# Tuning a minibinder against an HrpB C-terminal domain protein

The surface this binder covers has two parts: a short helical stretch near the target's N terminus, mixing charged and hydrophobic side chains, and neighboring loops that present a tyrosine, prolines and a leucine. The target is an ATP-dependent RNA helicase HrpB C-terminal domain-containing protein from Actinomycetota.

Target sequence: MQSVLGWDKSSQVDRLAPRSFQPPKGRPAEINYADPTVPTISVRVQHLFGVAKHPCVLDGRVPLRIQLLSPADRPIQVTADLPGFWSGSWADVRKDMAGRYPKHDWPVNPNA

Starting binder, 87 residues: SIEERKRGLKKLIRDILEEFLEKVKGNPDHAEFVRQAIELVEKVPADDLAKAFRKHLKENASKITDDVSQYFLRIIFFFEYLLSLIN

Backbone model:
């Protein structure tokens, strides 16, 4: 564990405004705080399979805006409601991704 | 009081910036950037400080690395959140 006493104040910054988000798969995604209204990440959509709760900062108060990416890092869609994306747009996105990237696994229900 | 809580918040932010200064003191441009941010904490009212910080960042973006810029942005975001709890 990094030093507690010498890092007390920067630890609050790290907890409430973290540098990165760790998806279940892949490398940490850096959180971009340049937009004063919404922190943003860019993550390959297949690396978010299994994520049923939308990631947030500020102890759950502010949802991350997620730029969903293809396996080739091309933009697919932006969401601040990942559960809504899985239950809504995912069906059409999955068909497109399966056609473009047939060697990847594109489950009908990514949270099952 | 509200003013006491704002003074406490500014002290917290100043302490965070002093820790930041220690980490970047080996780079004169980064050290000066952070030193100037500390001066803003002293001179600018809490309600105007986030705007002053963003202006400072914009004016100095070419003198600092992306890592320094992003950490400063995280400090601003943290400050704005805590200020919103006071106001």
């Amino acid at each position: 564990m990094q030093s507690v006493l010498g890092w007390d104040k920067s630890s609050q910054v790290d907890r409430l405004a973290p540098r990165s988000f760790q998806p279940p798969k892949g490398r940490p995604a850096e959180i971009n705080y340049a937009d004063p209204t919404v922190p943003t990440i860019s993550v390959r959509v297949q690396h978010l399979f299994g994520v049923a709760k939308h990631p947030c900062v500020l102890d759950g108060r502010v949802p991350l805006r997620i730029q969903l990416l293809s396996p080739a890092d091309r933009p697919i869609q932006v969401t601040a409601d990942l559960p809504g994306f899985w239950s809504g747009s995912w069906a059409d996105v999955r068909k497109d991704m399966a056609g473009r990237y047939p060697k990847h696994d594109w489950p009908v229900n990514p949270n099952a | 009081s509200i003013e006491e809580r704002k003074r406490g918040l500014k002290k917290l932010i100043r302490d965070i910036l002093e820790e930041f200064l220690e980490k970047v003191k080996g780079n004169p441009d980064h050290a000066e950037f952070v030193r100037q941010a500390i001066e803003l904490v002293e001179k600018v009212p809490a309600d105007d400080l986030a705007k002053a910080f963003r202006k400072h960042l914009k004016e100095n973006a070419s003198k600092i690395t992306d890592d320094v810029s992003q950490y400063f942005l995280r400090i601003i975001f943290f400050f704005e959140y805590l200020l919103s709890l006071i106001n």

Nothing here is measured: the structures are predictions, and each change in binding is a computed estimate from the modelled interface. Every variant is compared with the parent sequence, meaning the best design so far. Mutations are always in the binder, which initially makes most of its contacts through helices 1 and 4.

## Around the rim of the interface

The first mutation is Y to F at position 71, where the helix 4 tyrosine only grazes target S10 and V13. It is computed to be unfavorable. F71 makes no persistent contact. The hydroxyl may help seat the ring, but such faint contacts explain little.

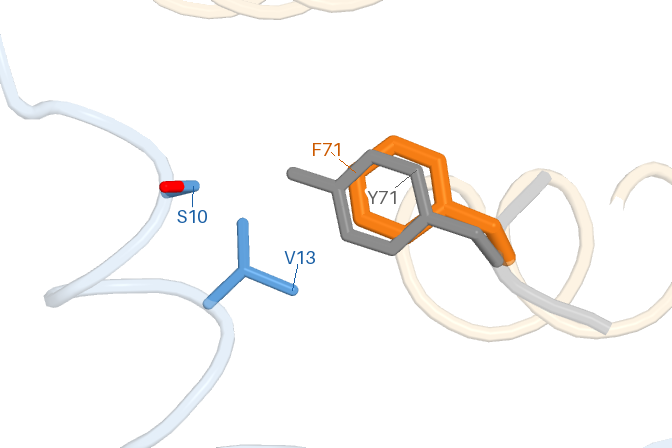
Y to F at position 71 near target S10 and V13, with the old side chain gray, the new one orange and target residues blue. Here and below, any dashes link polar atoms that lie close in one sampled model; the text follows the consensus of the predictions, so the two can differ.

Binder L73 rests against target Y33 and A34. Changing L to F at position 73 comes out neutral in the prediction, so the leucine stays. The ring meets the same two residues, and binder E19 picks up a hydrogen bond to target S10. The site seems to accept extra bulk without rewarding it.

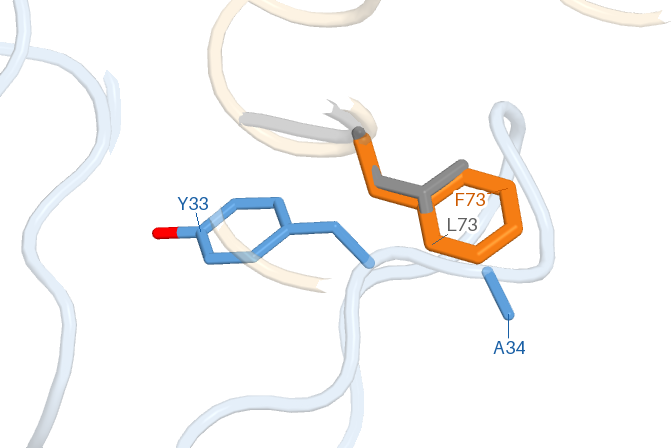
L to F at position 73, with target Y33 and A34.

On helix 3, R to F at position 54 replaces an arginine lying against target P36. The computed effect is unfavorable. F54 still covers that proline and the E19 hydrogen bond appears again, so the contacts leave the loss unexplained.

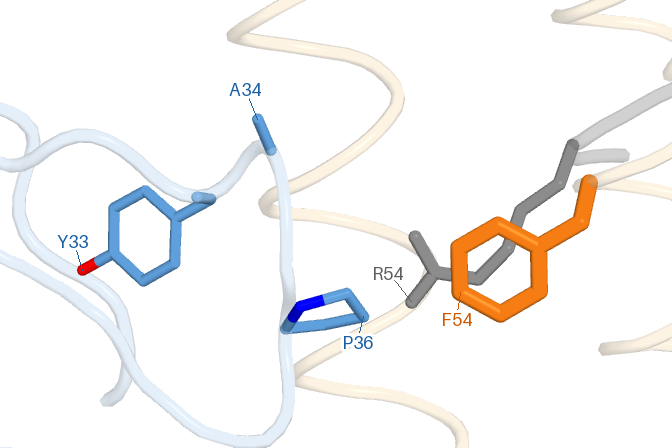
R to F at position 54, with target Y33, A34 and P36.

Next come L to I at position 40 and D to R at position 66, where neither original residue has a lasting contact with the target. The pair is computed to be favorable and becomes the parent sequence. I40 stays out of the interface, while R66 forms a salt bridge with target E30. Putting a long, positive side chain near that acid is the likely benefit, although neither mutation is tested alone.

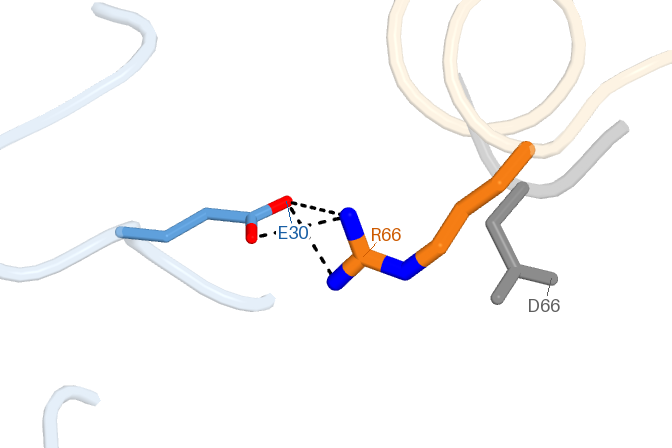
D to R at position 66, with target E30.

L to K at position 82 alters a helix 4 leucine with no regular partner on the target. This is computed to be favorable, and the lysine is carried forward. K82 brushes target Q12 and L16, and binder D15 now packs against target K9. Lysine may suit a partly exposed edge better than leucine, but the direct contacts are too light to establish that.

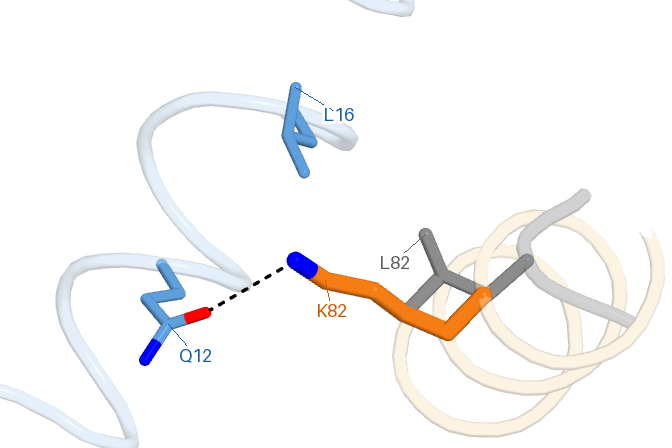
L to K at position 82, with target Q12 and L16.

## The patch around target V13 and L16

Binder F78 sits on target Q12, V13 and L16. With F to L at position 78, predicted binding is essentially unchanged, and the parent sequence stands. Leucine reaches all three residues, while binder Y71 settles onto V13 and binder Y81 leaves L16. An aromatic ring appears optional here.

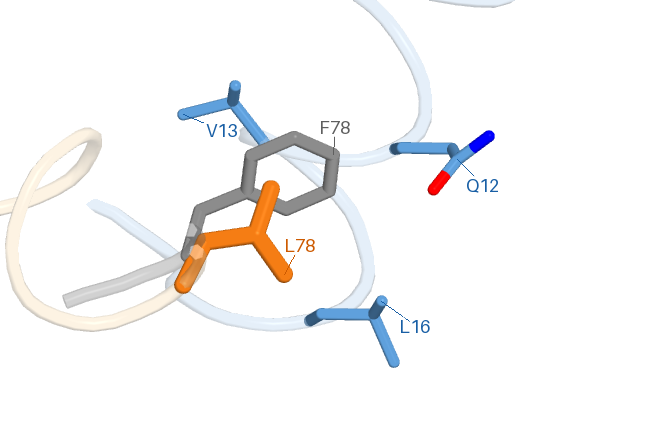
F to L at position 78, with target Q12, V13 and L16.

Another variant combines F to T at position 78 with Q to N at position 70, whose glutamine skims target residues E30 through Y33. Again the computed result is neutral, and neither is kept. T78 makes only glancing contact with target V13, L16 and A17, but N70 hydrogen bonds to E30, binder Y71 packs on V13 and binder R74 on A17. These gains may offset the lost packing.

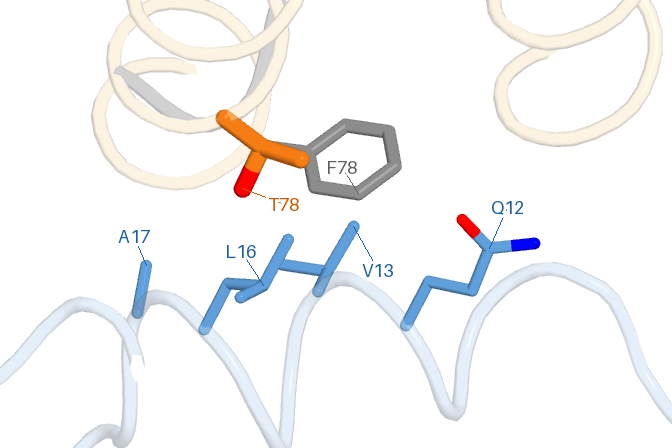
F to T at position 78, with target Q12, V13, L16 and A17.

E to R at position 19 is paired with Y to F at position 81. In the parent sequence, E19 hydrogen bonds to target S10, and Y81 lies across target L16, L58 and R61, hydrogen bonding to the last. Predicted binding holds level, so the pair is set aside. R19 leans on target G6, and F81 retains all three packing partners. This suggests that the ring matters more than its hydroxyl.

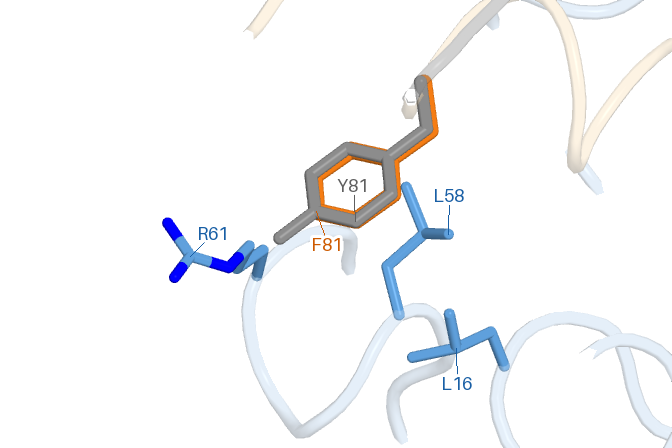
Y to F at position 81, with target L16, L58 and R61.

## Helix 4 against the target's loops

L to K at position 73 and R to L at position 74 change two neighbors. L73 covers target Y33 and A34. R74 forms a salt bridge with target D14, hydrogen bonds to the A17 backbone and packs against R19 and Y33. The combination is computed to be strongly unfavorable and is dropped. The model can no longer place the binder with confidence, so there are no new contacts to read. Leucine cannot supply arginine's polar bonds, and lysine brings charge to a hydrophobic contact; either or both could be responsible.

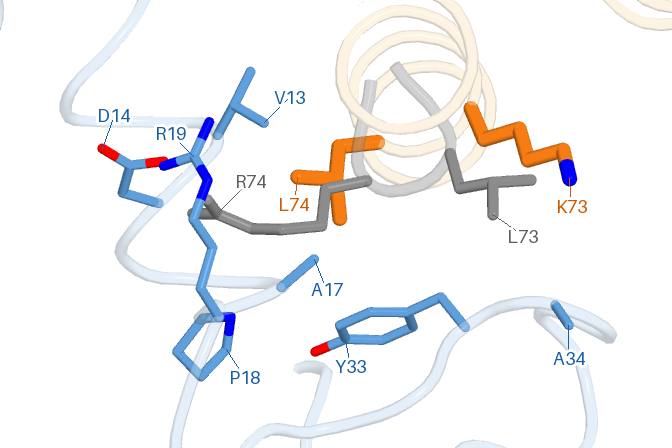
R to L at position 74 and L to K at position 73, with target V13, D14, A17, P18, R19, Y33 and A34.

Farther along, Y to I at position 81 accompanies K to T at position 82. The tyrosine spans target L16, L58 and R61, and the lysine lightly touches Q12 and L16. Here the calculation is very unfavorable. I81 reaches only target L58 and V62, and T82 has no stable contact. Binder F78 also loses Q12 and V13, while binder F77 trades L58 for V62. Two shorter, β-branched residues probably seat the helix differently, though their effects cannot be separated.

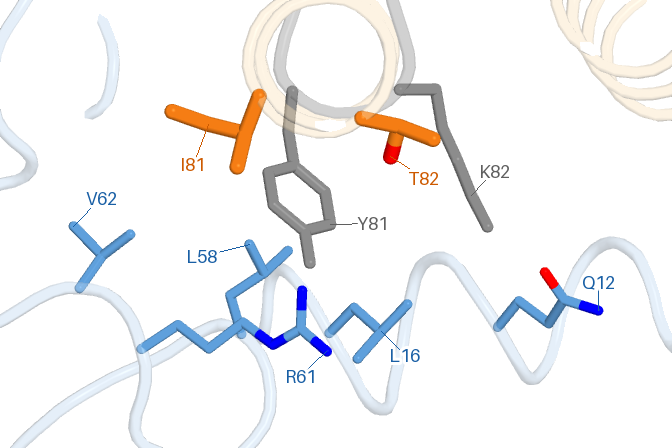
Y to I at position 81 and K to T at position 82, with target Q12, L16, L58, R61 and V62.

R to W at position 54 and L to M at position 73 replace the residues covering target P36 and the Y33–A34 pair, respectively. The computed outcome is neutral, leaving the parent sequence in place. W54 touches both A34 and P36, and M73 keeps leucine's partners. Tryptophan's wider reach might explain why it is tolerated where phenylalanine is not, but the methionine could also be compensating.

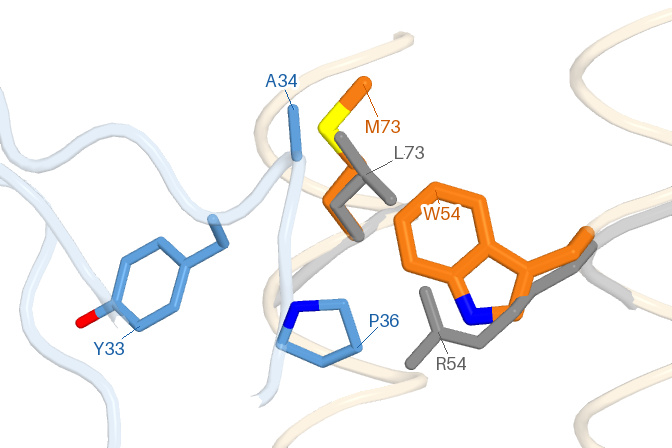
R to W at position 54 and L to M at position 73, with target Y33, A34 and P36.

Now take K to Q at position 11 with F to Y at position 77. K11 has no consistent target contact, whereas F77 nestles among target A17, Y33, P36, P39, V57 and L58. This variant is computed to be favorable, and both mutations join the parent sequence. Q11 remains uninvolved. Y77 keeps its packing on Y33, P36 and P39 and adds hydrogen bonds to the backbone of target D35 through V38. Binder Q70 gains bonds to target N32 and the Y33 backbone, though binder Y81 loses its bond to R61. A hydroxyl that satisfies the loop's backbone plausibly drives the gain, but no variant isolates it.

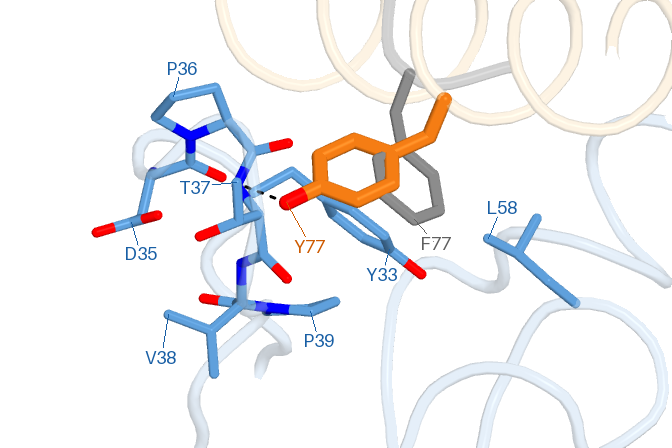
F to Y at position 77, with target Y33, D35, P36, T37, V38, P39 and L58.

## Along the target's N-terminal helix

F to P at position 78 revisits the ring that covers target Q12, V13 and L16. The prediction is unfavorable. P78 shifts toward target L16, A17 and L58, binder Q70 loses both hydrogen bonds, and binder Y77 loses the one to D35. Since leucine and threonine are tolerated in their variants, proline's distortion of the helix is a likelier cause than the missing ring.

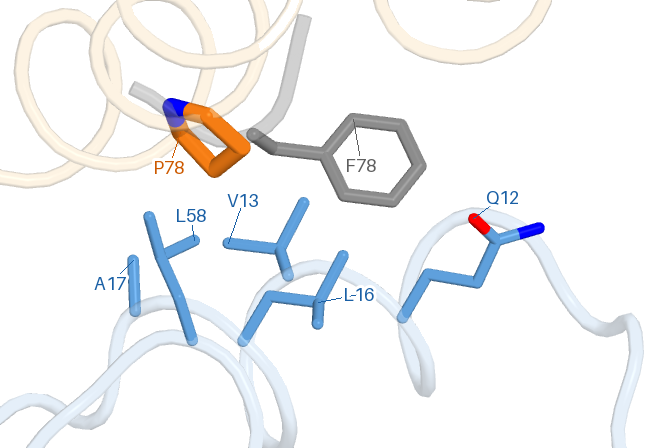
F to P at position 78, with target Q12, V13, L16, A17 and L58.

I to M at position 16 comes with L to V at position 73. The isoleucine, on helix 1, contacts target K9 and V13, and the leucine contacts Y33 and A34. Together the mutations are computed to be strongly unfavorable. M16 keeps the same partners, while V73 exchanges A34 for P36. The salt bridge from binder D15 to K9 disappears, as do the hydrogen bonds from binder E19 to S10 and Y77 to D35. Valine may be too short for a site that accepts L, F and M, but M16 could contribute too.

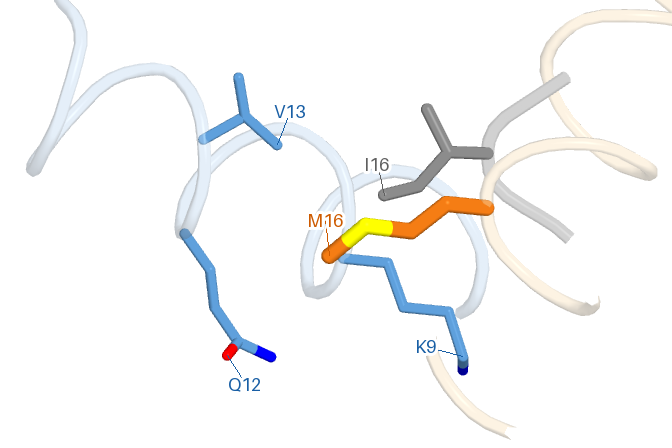
I to M at position 16, with target K9, Q12 and V13.

I to D at position 16 and Y to W at position 71 replace the isoleucine on target K9 and V13 and the tyrosine grazing S10 and V13. The modelled effect is large and unfavorable. D16 scarcely reaches K9, S10 and V13, and W71 finds no steady partner. A short, charged side chain is presumably a poor cover for valine, even with a lysine nearby, although the tryptophan may share the cost.

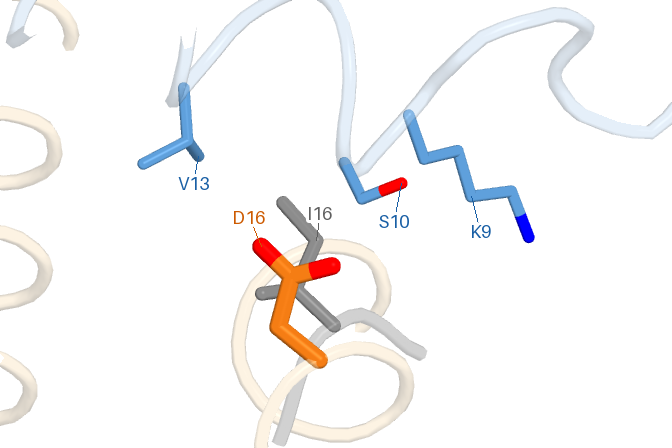
I to D at position 16, with target K9, S10 and V13.

D to E at position 15 lengthens an acid that packs against target K9 and forms a salt bridge with it. The change is computed to be neutral and is not kept. E15 preserves both interactions, probably because the flexible lysine can meet either length.

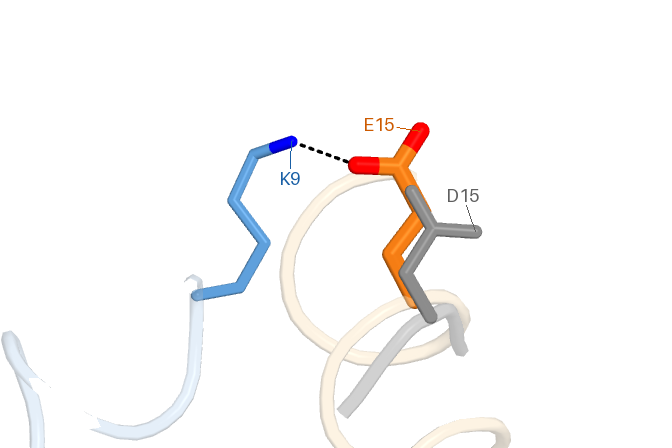
D to E at position 15, with target K9.

## The interface as a whole

The best design carries K to Q at position 11, L to I at position 40, D to R at position 66, F to Y at position 77 and L to K at position 82. Its interface is confidently modelled, and its predicted binding is far more favorable than the starting binder's.

Final sequence: SIEERKRGLKQLIRDILEEFLEKVKGNPDHAEFVRQAIEIVEKVPADDLAKAFRKHLKENASKITRDVSQYFLRIIYFFEYKLSLIN

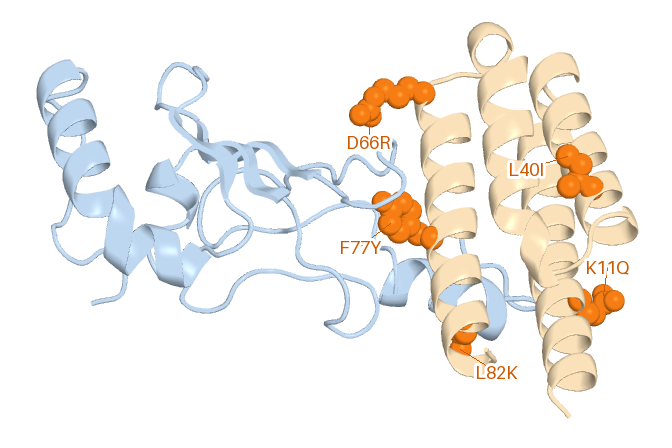
The final complex, with the target pale blue, the binder pale orange and side chains that differ from the start shown as orange spheres.

The predictions favor an interface carried by binder helix 4: a tyrosine at 77 to bond with the target's D35–V38 backbone, an arginine at 74 for target D14 and A17, and an aromatic ring at 81 over target L16 and L58. Position 73 suits a hydrophobic side chain of at least leucine's size, while 78 is more forgiving. On helix 1, they favor isoleucine at 16 against target V13 and either acid at 15 for target K9. At the rim, the preferred residues are arginine at 66 facing target E30, lysine at 82 and tyrosine at 71.

They argue against proline at 78 and phenylalanine at 54 or 71. With the caution that these come from paired mutations, they also discourage replacing R74 or I16, putting charge or a short branched residue at 73, and shortening 81 and 82 together.